A minibinder for an Ancylostoma receptor L-domain protein

The starting design was a 77-residue minibinder, modelled with one strand running alongside a strand of its target, a receptor L-domain-containing protein from Ancylostoma. Every structure here was computed, and every effect on binding is a prediction rather than a measurement.

Target sequence, possibly a single domain: MVRVQFCSVACGDRRTSSGYCHIIEGALVLNRDVDARNQDLLNLEELYGPLIMTNSEMETLPKMPRLWRIELTESSQYPVIDIRNNSNLKSIAELTHVENIVVGPGNRGVEIRDNPKLCIEAEYMYTKFVMQYAKHIRKCGAPTREVSNGYEGTNNSSYS

Starting binder: MRIVIHESLSPDVRRAIVARLRALLRELGIRVGRVDLRIEERPDRYLVAARVRSRRGDPFIIFFSVTLEDVRRAARQ

Predicted structure:
Amino acid sequence: MVRVQFCSVACGDRRTSSGYCHIIEGALVLNRDVDARNQDLLNLEELYGPLIMTNSEMETLPKMPRLWRIELTESSQYPVIDIRNNSNLKSIAELTHVENIVVGPGNRGVEIRDNPKLCIEAEYMYTKFVMQYAKHIRKCGAPTREVSNGYEGTNNSSYS
Amino acid sequence: MRIVIHESLSPDVRRAIVARLRALLRELGIRVGRVDLRIEERPDRYLVAARVRSRRGDPFIIFFSVTLEDVRRAARQ
């Protein structure tokens, strides 16, 4: 019962063989109090649109264990991933397995910035995602020194 | 804005859900034509999935929740 209702809204009129939503066409917005057991998010494999989490109170991202591809080819006012101004966000571990990110011409790439409590756990430091998109984010346990941050940074300047 | 709710809900629960949705839409700066909501009740909260159609472009799929305490706070307002 629960699964069918959520899948229907997330996919619109799309039908799936399992009753779960595996593909979302549109912008995915994650906000506070998202249930970690959300069946659409647990089964989501591909997102055709931006992933947005801004001004959220969440400490972590919801579970999205099957999400491997995010594609933004249509013109968008949002970056493909927009994780910004989340005062309590401590981890982006749930994004580290998203290995296929496609950004069409003229669209902005991955933007993770202004998340004051965010750090990268040691086990994820050398994942493809972190190496490509999150090198500017400090390692967990490192001293906080006003070092570089998420200012459009693609620099590997954290640590000092 | 037109909001479609597929579930039968008490007025207090409905108000709390709509209030949080309006706040989220305001934060996102979205001009909304239609919103379809699906609500799942859990022991301590309501899980909400919202399909938000803007006037143009692809929809926004928004996941949030409203706790029973949120409902009580909204009822006191």

The binder's fourth strand paired with the target through backbone hydrogen bonds, from P59, I61 and F63 to target A27, V29 and N31. Its first helix lay against target V29, N31 and R32, while the second and third strands reached target F6, V9 and D35. Each candidate was compared with the best design up to that point, called the parent sequence.

The first candidate, V48→D, changed a third-strand residue with no steady target contact. It was predicted to bind far worse. The aspartate made no lasting contact either, but the binder shifted and its A49 left target F6. A charge here may have disturbed the binder's own fold.

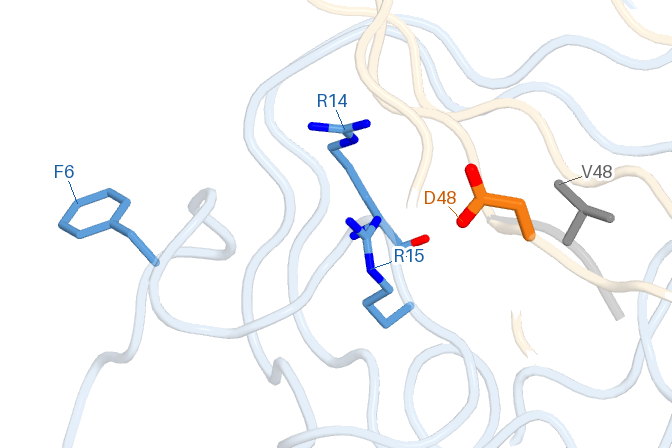
V48→D near target F6, R14 and R15, with the old side chain in gray, the new one in orange and target residues in blue. These views use one predicted model apiece and draw its polar contacts as dashes; the text counts only contacts that most of the models share.

L24→F replaced a first-helix leucine that rested on target N31. This candidate ranked far worse and could not be placed reliably on the target. The ring may have been too bulky for the space.

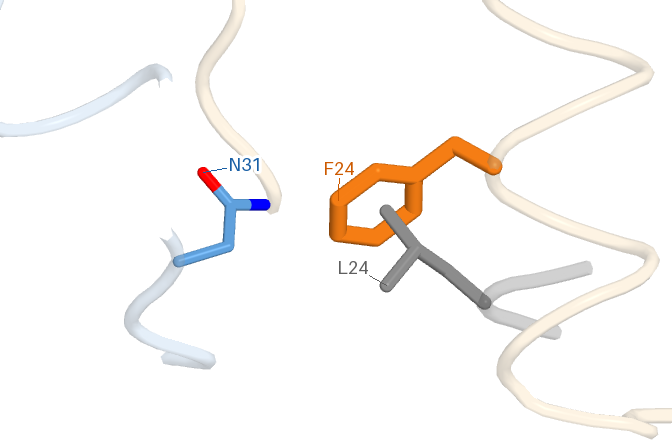
L24→F beside target N31.

In the second strand, E40→A removed a glutamate that had no consistent contact with the target. The modelled interface deteriorated sharply, leaving no dependable pose. The contacts do not explain why.

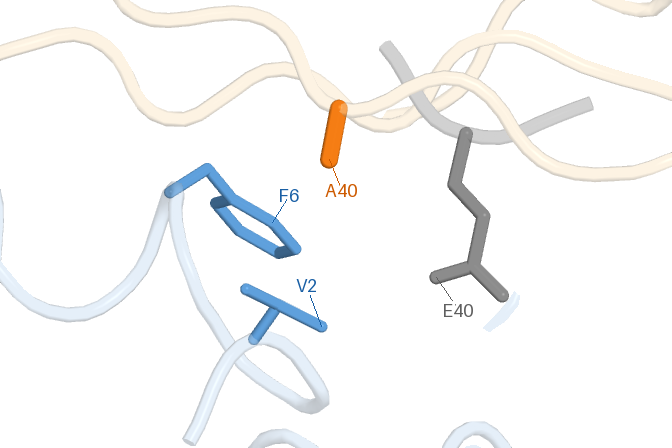
E40→A with target V2 and F6.

E27→L + I61→R changed a helix residue that grazed target N55 and a pairing-strand residue that packed on target A10 and L28. The pair came out far behind in the prediction, with its position uncertain. Arginine plausibly fitted poorly among those nonpolar groups, though either swap could have been responsible.

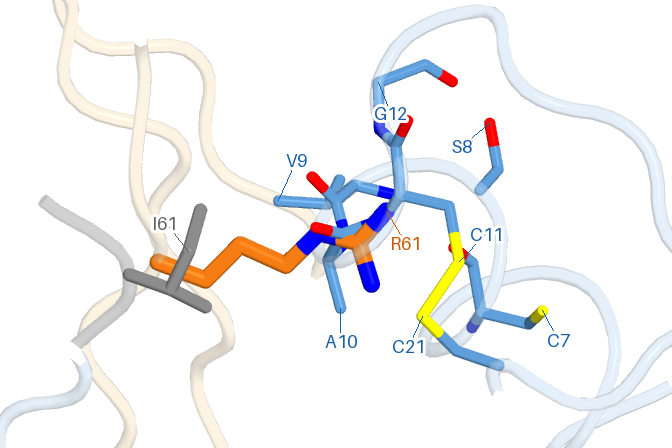
I61→R overlaid on the parent's pose, among target C7, S8, V9, A10, C11, G12 and C21.

L24→I + E40→D involved the leucine on target N31 and the glutamate without a steady partner. The candidate was predicted to bind better and became the parent sequence. Binder I24 kept the N31 contact, and binder D40 now lay against target F6. Both swaps preserved chemical character while adjusting shape, which may have refined the fit, but their contributions cannot be separated.

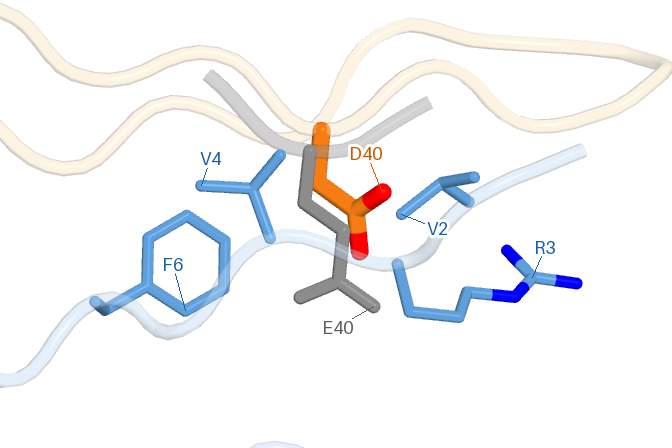
E40→D with target V2, R3, V4 and F6.

F64→Y added a hydroxyl to a fourth-strand ring that packed on target N31. The modelled interface improved, and the swap was carried forward. The tyrosine only brushed target N31 and D33, while binder L28 gained packing on target Y78. A hydroxyl may suit this polar loop, although the benefit could have been indirect.

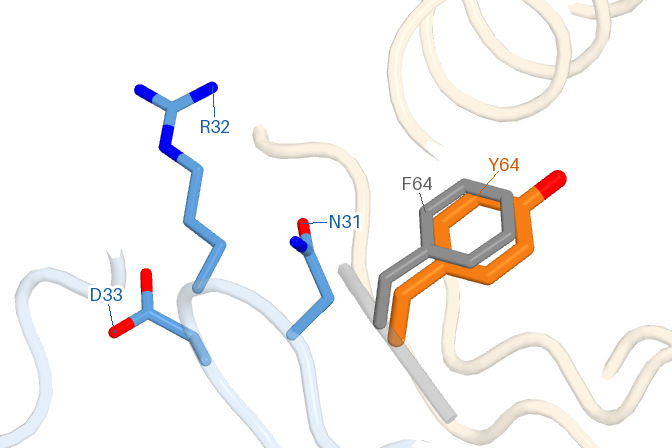
F64→Y beside target N31, R32 and D33.

R51→A + F63→I altered a third-strand arginine then resting on target F6 and a ring nestled among target L28, L30, V34, N38 and L41. This candidate ranked worse. The alanine had no steady contact, and the isoleucine kept the backbone bonds but packed only on target L30 and V34. Lost packing at either position could account for the decline.

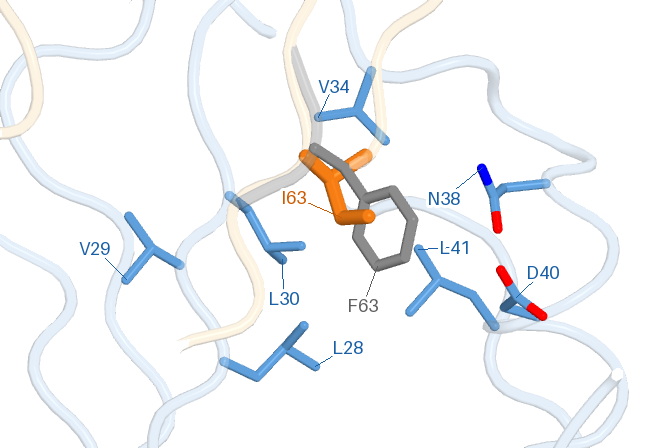
F63→I among target L28, V29, L30, V34, N38, D40 and L41.

L28→G removed a first-helix side chain that lay on target V29, I52 and Y78. Predicted binding was much worse, and no convincing pose emerged. Glycine leaves nothing to cover that hydrophobic patch and may also have loosened the helix.

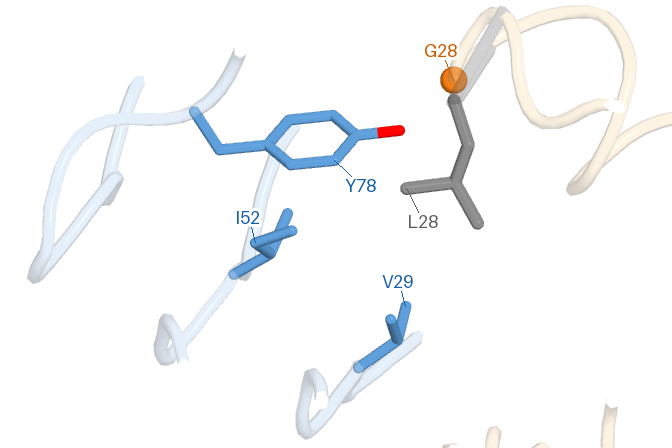
L28→G overlaid on the parent's pose, with target V29, I52 and Y78.

R38→Y + Y64→H replaced a second-strand arginine, which packed on target F6 and formed a salt bridge with target D40, and the tyrosine skimming target N31 and D33. The candidate fell far behind in the prediction. Binder Y38 just reached target V9 and H64 packed on target N31. The binder moved, its P59, I61 and F63 each losing some packing. The missing salt bridge may have contributed, but neither swap was tried alone.

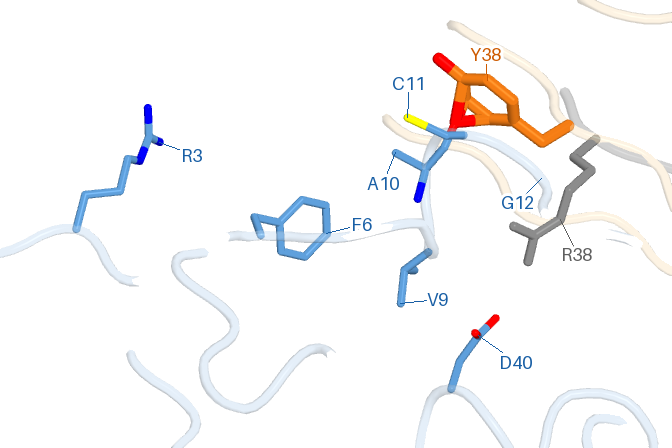
R38→Y with target R3, F6, V9, A10, C11, G12 and D40.

On the pairing strand, F60→T exchanged a ring that touched target A27 and Y78. It ranked far worse. Threonine retained A27 but not Y78, and binder P59 came off target G26. The smaller, more polar side chain was probably too short to replace the aromatic contact.

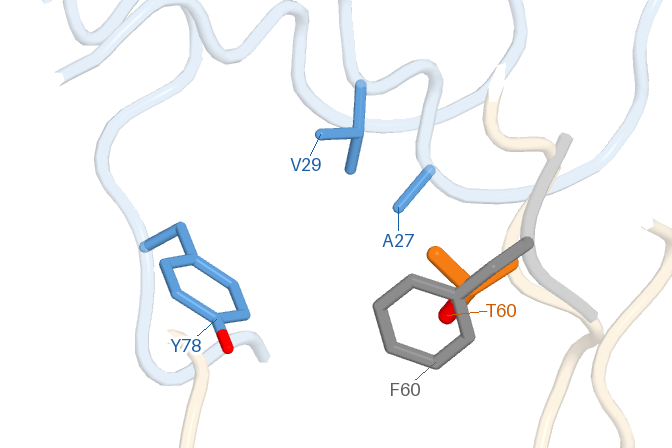
F60→T with target A27, V29 and Y78.

E27→R reversed the charge of a helix residue now packed against target N55. The modelled interface deteriorated badly, with no trustworthy placement. Contacts offer little explanation, though another positive charge may have unsettled an already arginine-rich helix.

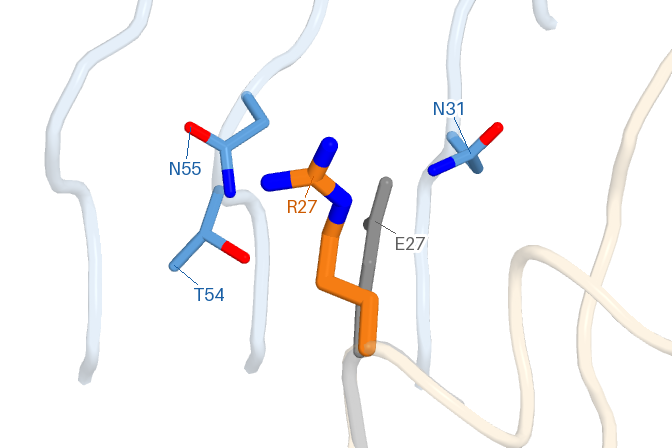
E27→R overlaid on the parent's pose, near target N31, T54 and N55.

A49→K lengthened a small third-strand residue sitting on target F6. It was predicted to bind far worse. The lysine packed on target F6, hydrogen-bonded to its backbone and formed a salt bridge with target D40. However, the binder shifted, pulling its L28 off target I52 and its P59 off target G26. Making room for lysine apparently cost more than the new bonds supplied.

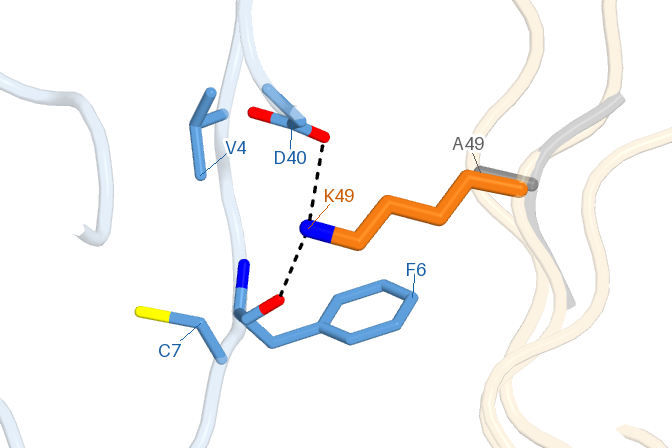
A49→K with target V4, F6, C7 and D40.

R51→K + I61→K changed the arginine on target F6 and the pairing-strand isoleucine, which in this parent touched target I24. The candidate ranked much worse and had no reliable pose. As with the earlier arginine, a charge at binder position 61 is a reasonable suspect, but it again came with another swap.

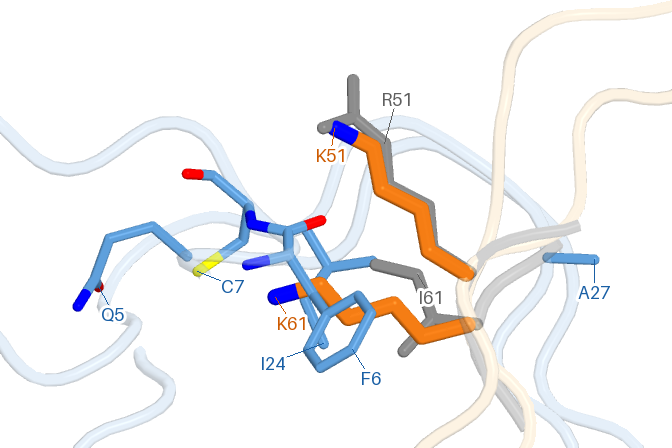
I61→K + R51→K overlaid on the parent's pose, with target Q5, F6, C7, I24 and A27.

I24→K + Y64→M replaced the helix isoleucine on target N31 and the tyrosine at the edge of that loop. The prediction put this pair far behind. Binder K24 formed a salt bridge with target D33, which M64 scarcely touched. The pose moved, separating binder R20 from target R32 and binder L28 from target I52, so the new bridge may have come at the expense of the helix's seating.

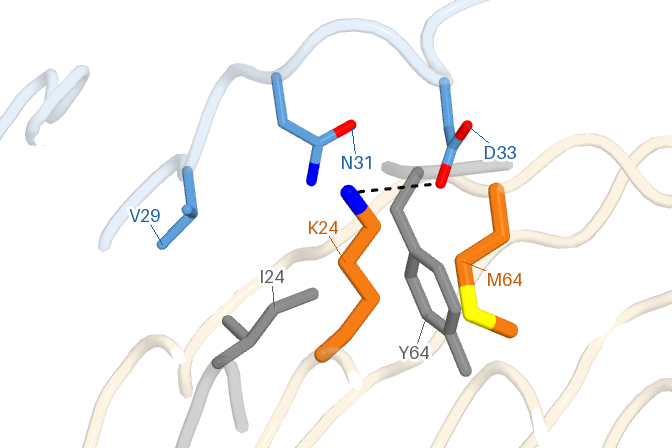
I24→K + Y64→M with target V29, N31 and D33.

R45→K changed a third-strand arginine that by now made only glancing contact with target D35. It came out ahead in the prediction and became the parent sequence. The lysine formed a salt bridge with target D33. Binder R38 and R51 gained packing on target V9, and I61 traded target I24 for A10. Lysine's shorter reach seemingly suited this acidic loop.

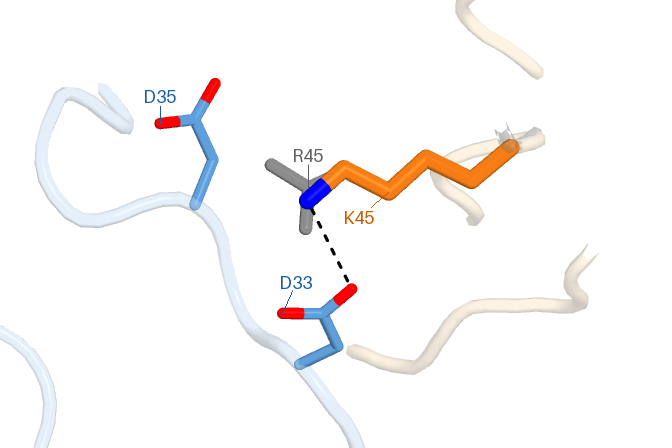
R45→K beside target D33 and D35.

K45→L substituted a nonpolar residue for the lysine bridging to target D33. The result ranked far worse. Leucine found no steady partner, and binder L28 and P59 lost their packing on target Y78 and G26, respectively. This suggests that the positive charge helped hold the binder in place.

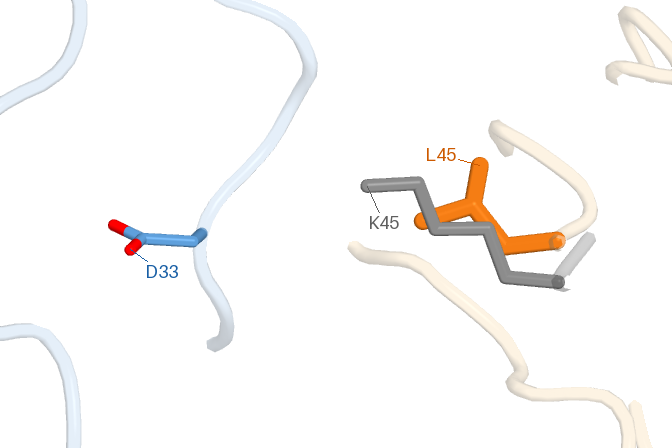
K45→L beside target D33.

The best design overall carried L24→I + E40→D + R45→K + F64→Y. It was predicted to bind far better than the start, with a confidently modelled interface.

Final binder: MRIVIHESLSPDVRRAIVARLRAILRELGIRVGRVDLRIDERPDKYLVAARVRSRRGDPFIIFYSVTLEDVRRAARQ

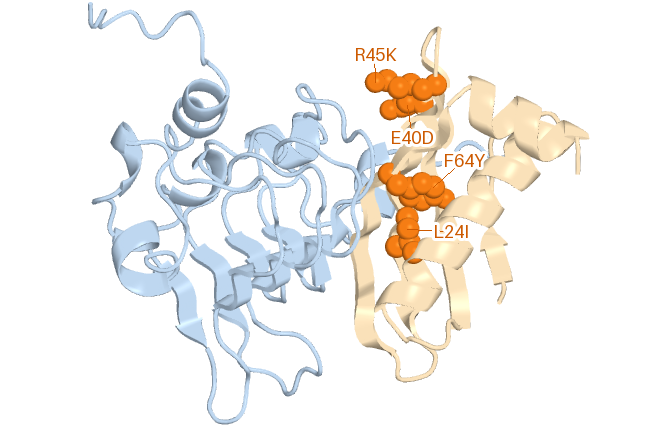
The final complex, with the target in pale blue, the binder in pale orange and side chains that differ from the start as orange spheres.

For this target, the predictions favor a binder strand paired with target A27, V29 and N31, supported by hydrophobic side chains. On the binder, they support leucine at 28 and phenylalanine at 60, both reaching target Y78. Paired swaps suggest, less firmly, keeping isoleucine at 61 and phenylalanine at 63 in the largely nonpolar patch around target L28.

Beside the target's N31 to D35 loop, the favored binder combination was a compact aliphatic residue at 24, tyrosine at 64 and lysine at 45. Along the target's F6 and V9 side, it was a small residue at 49, with arginines retained at 38 and 51. The predictions also favor keeping binder positions 27 and 40 acidic and valine at 48, despite their limited contact. They argue against a bulky ring at 24, a charge at 48 or probably 61, and trimming the hydrophobic anchors. New salt bridges that came with a shifted pose did not rescue predicted binding.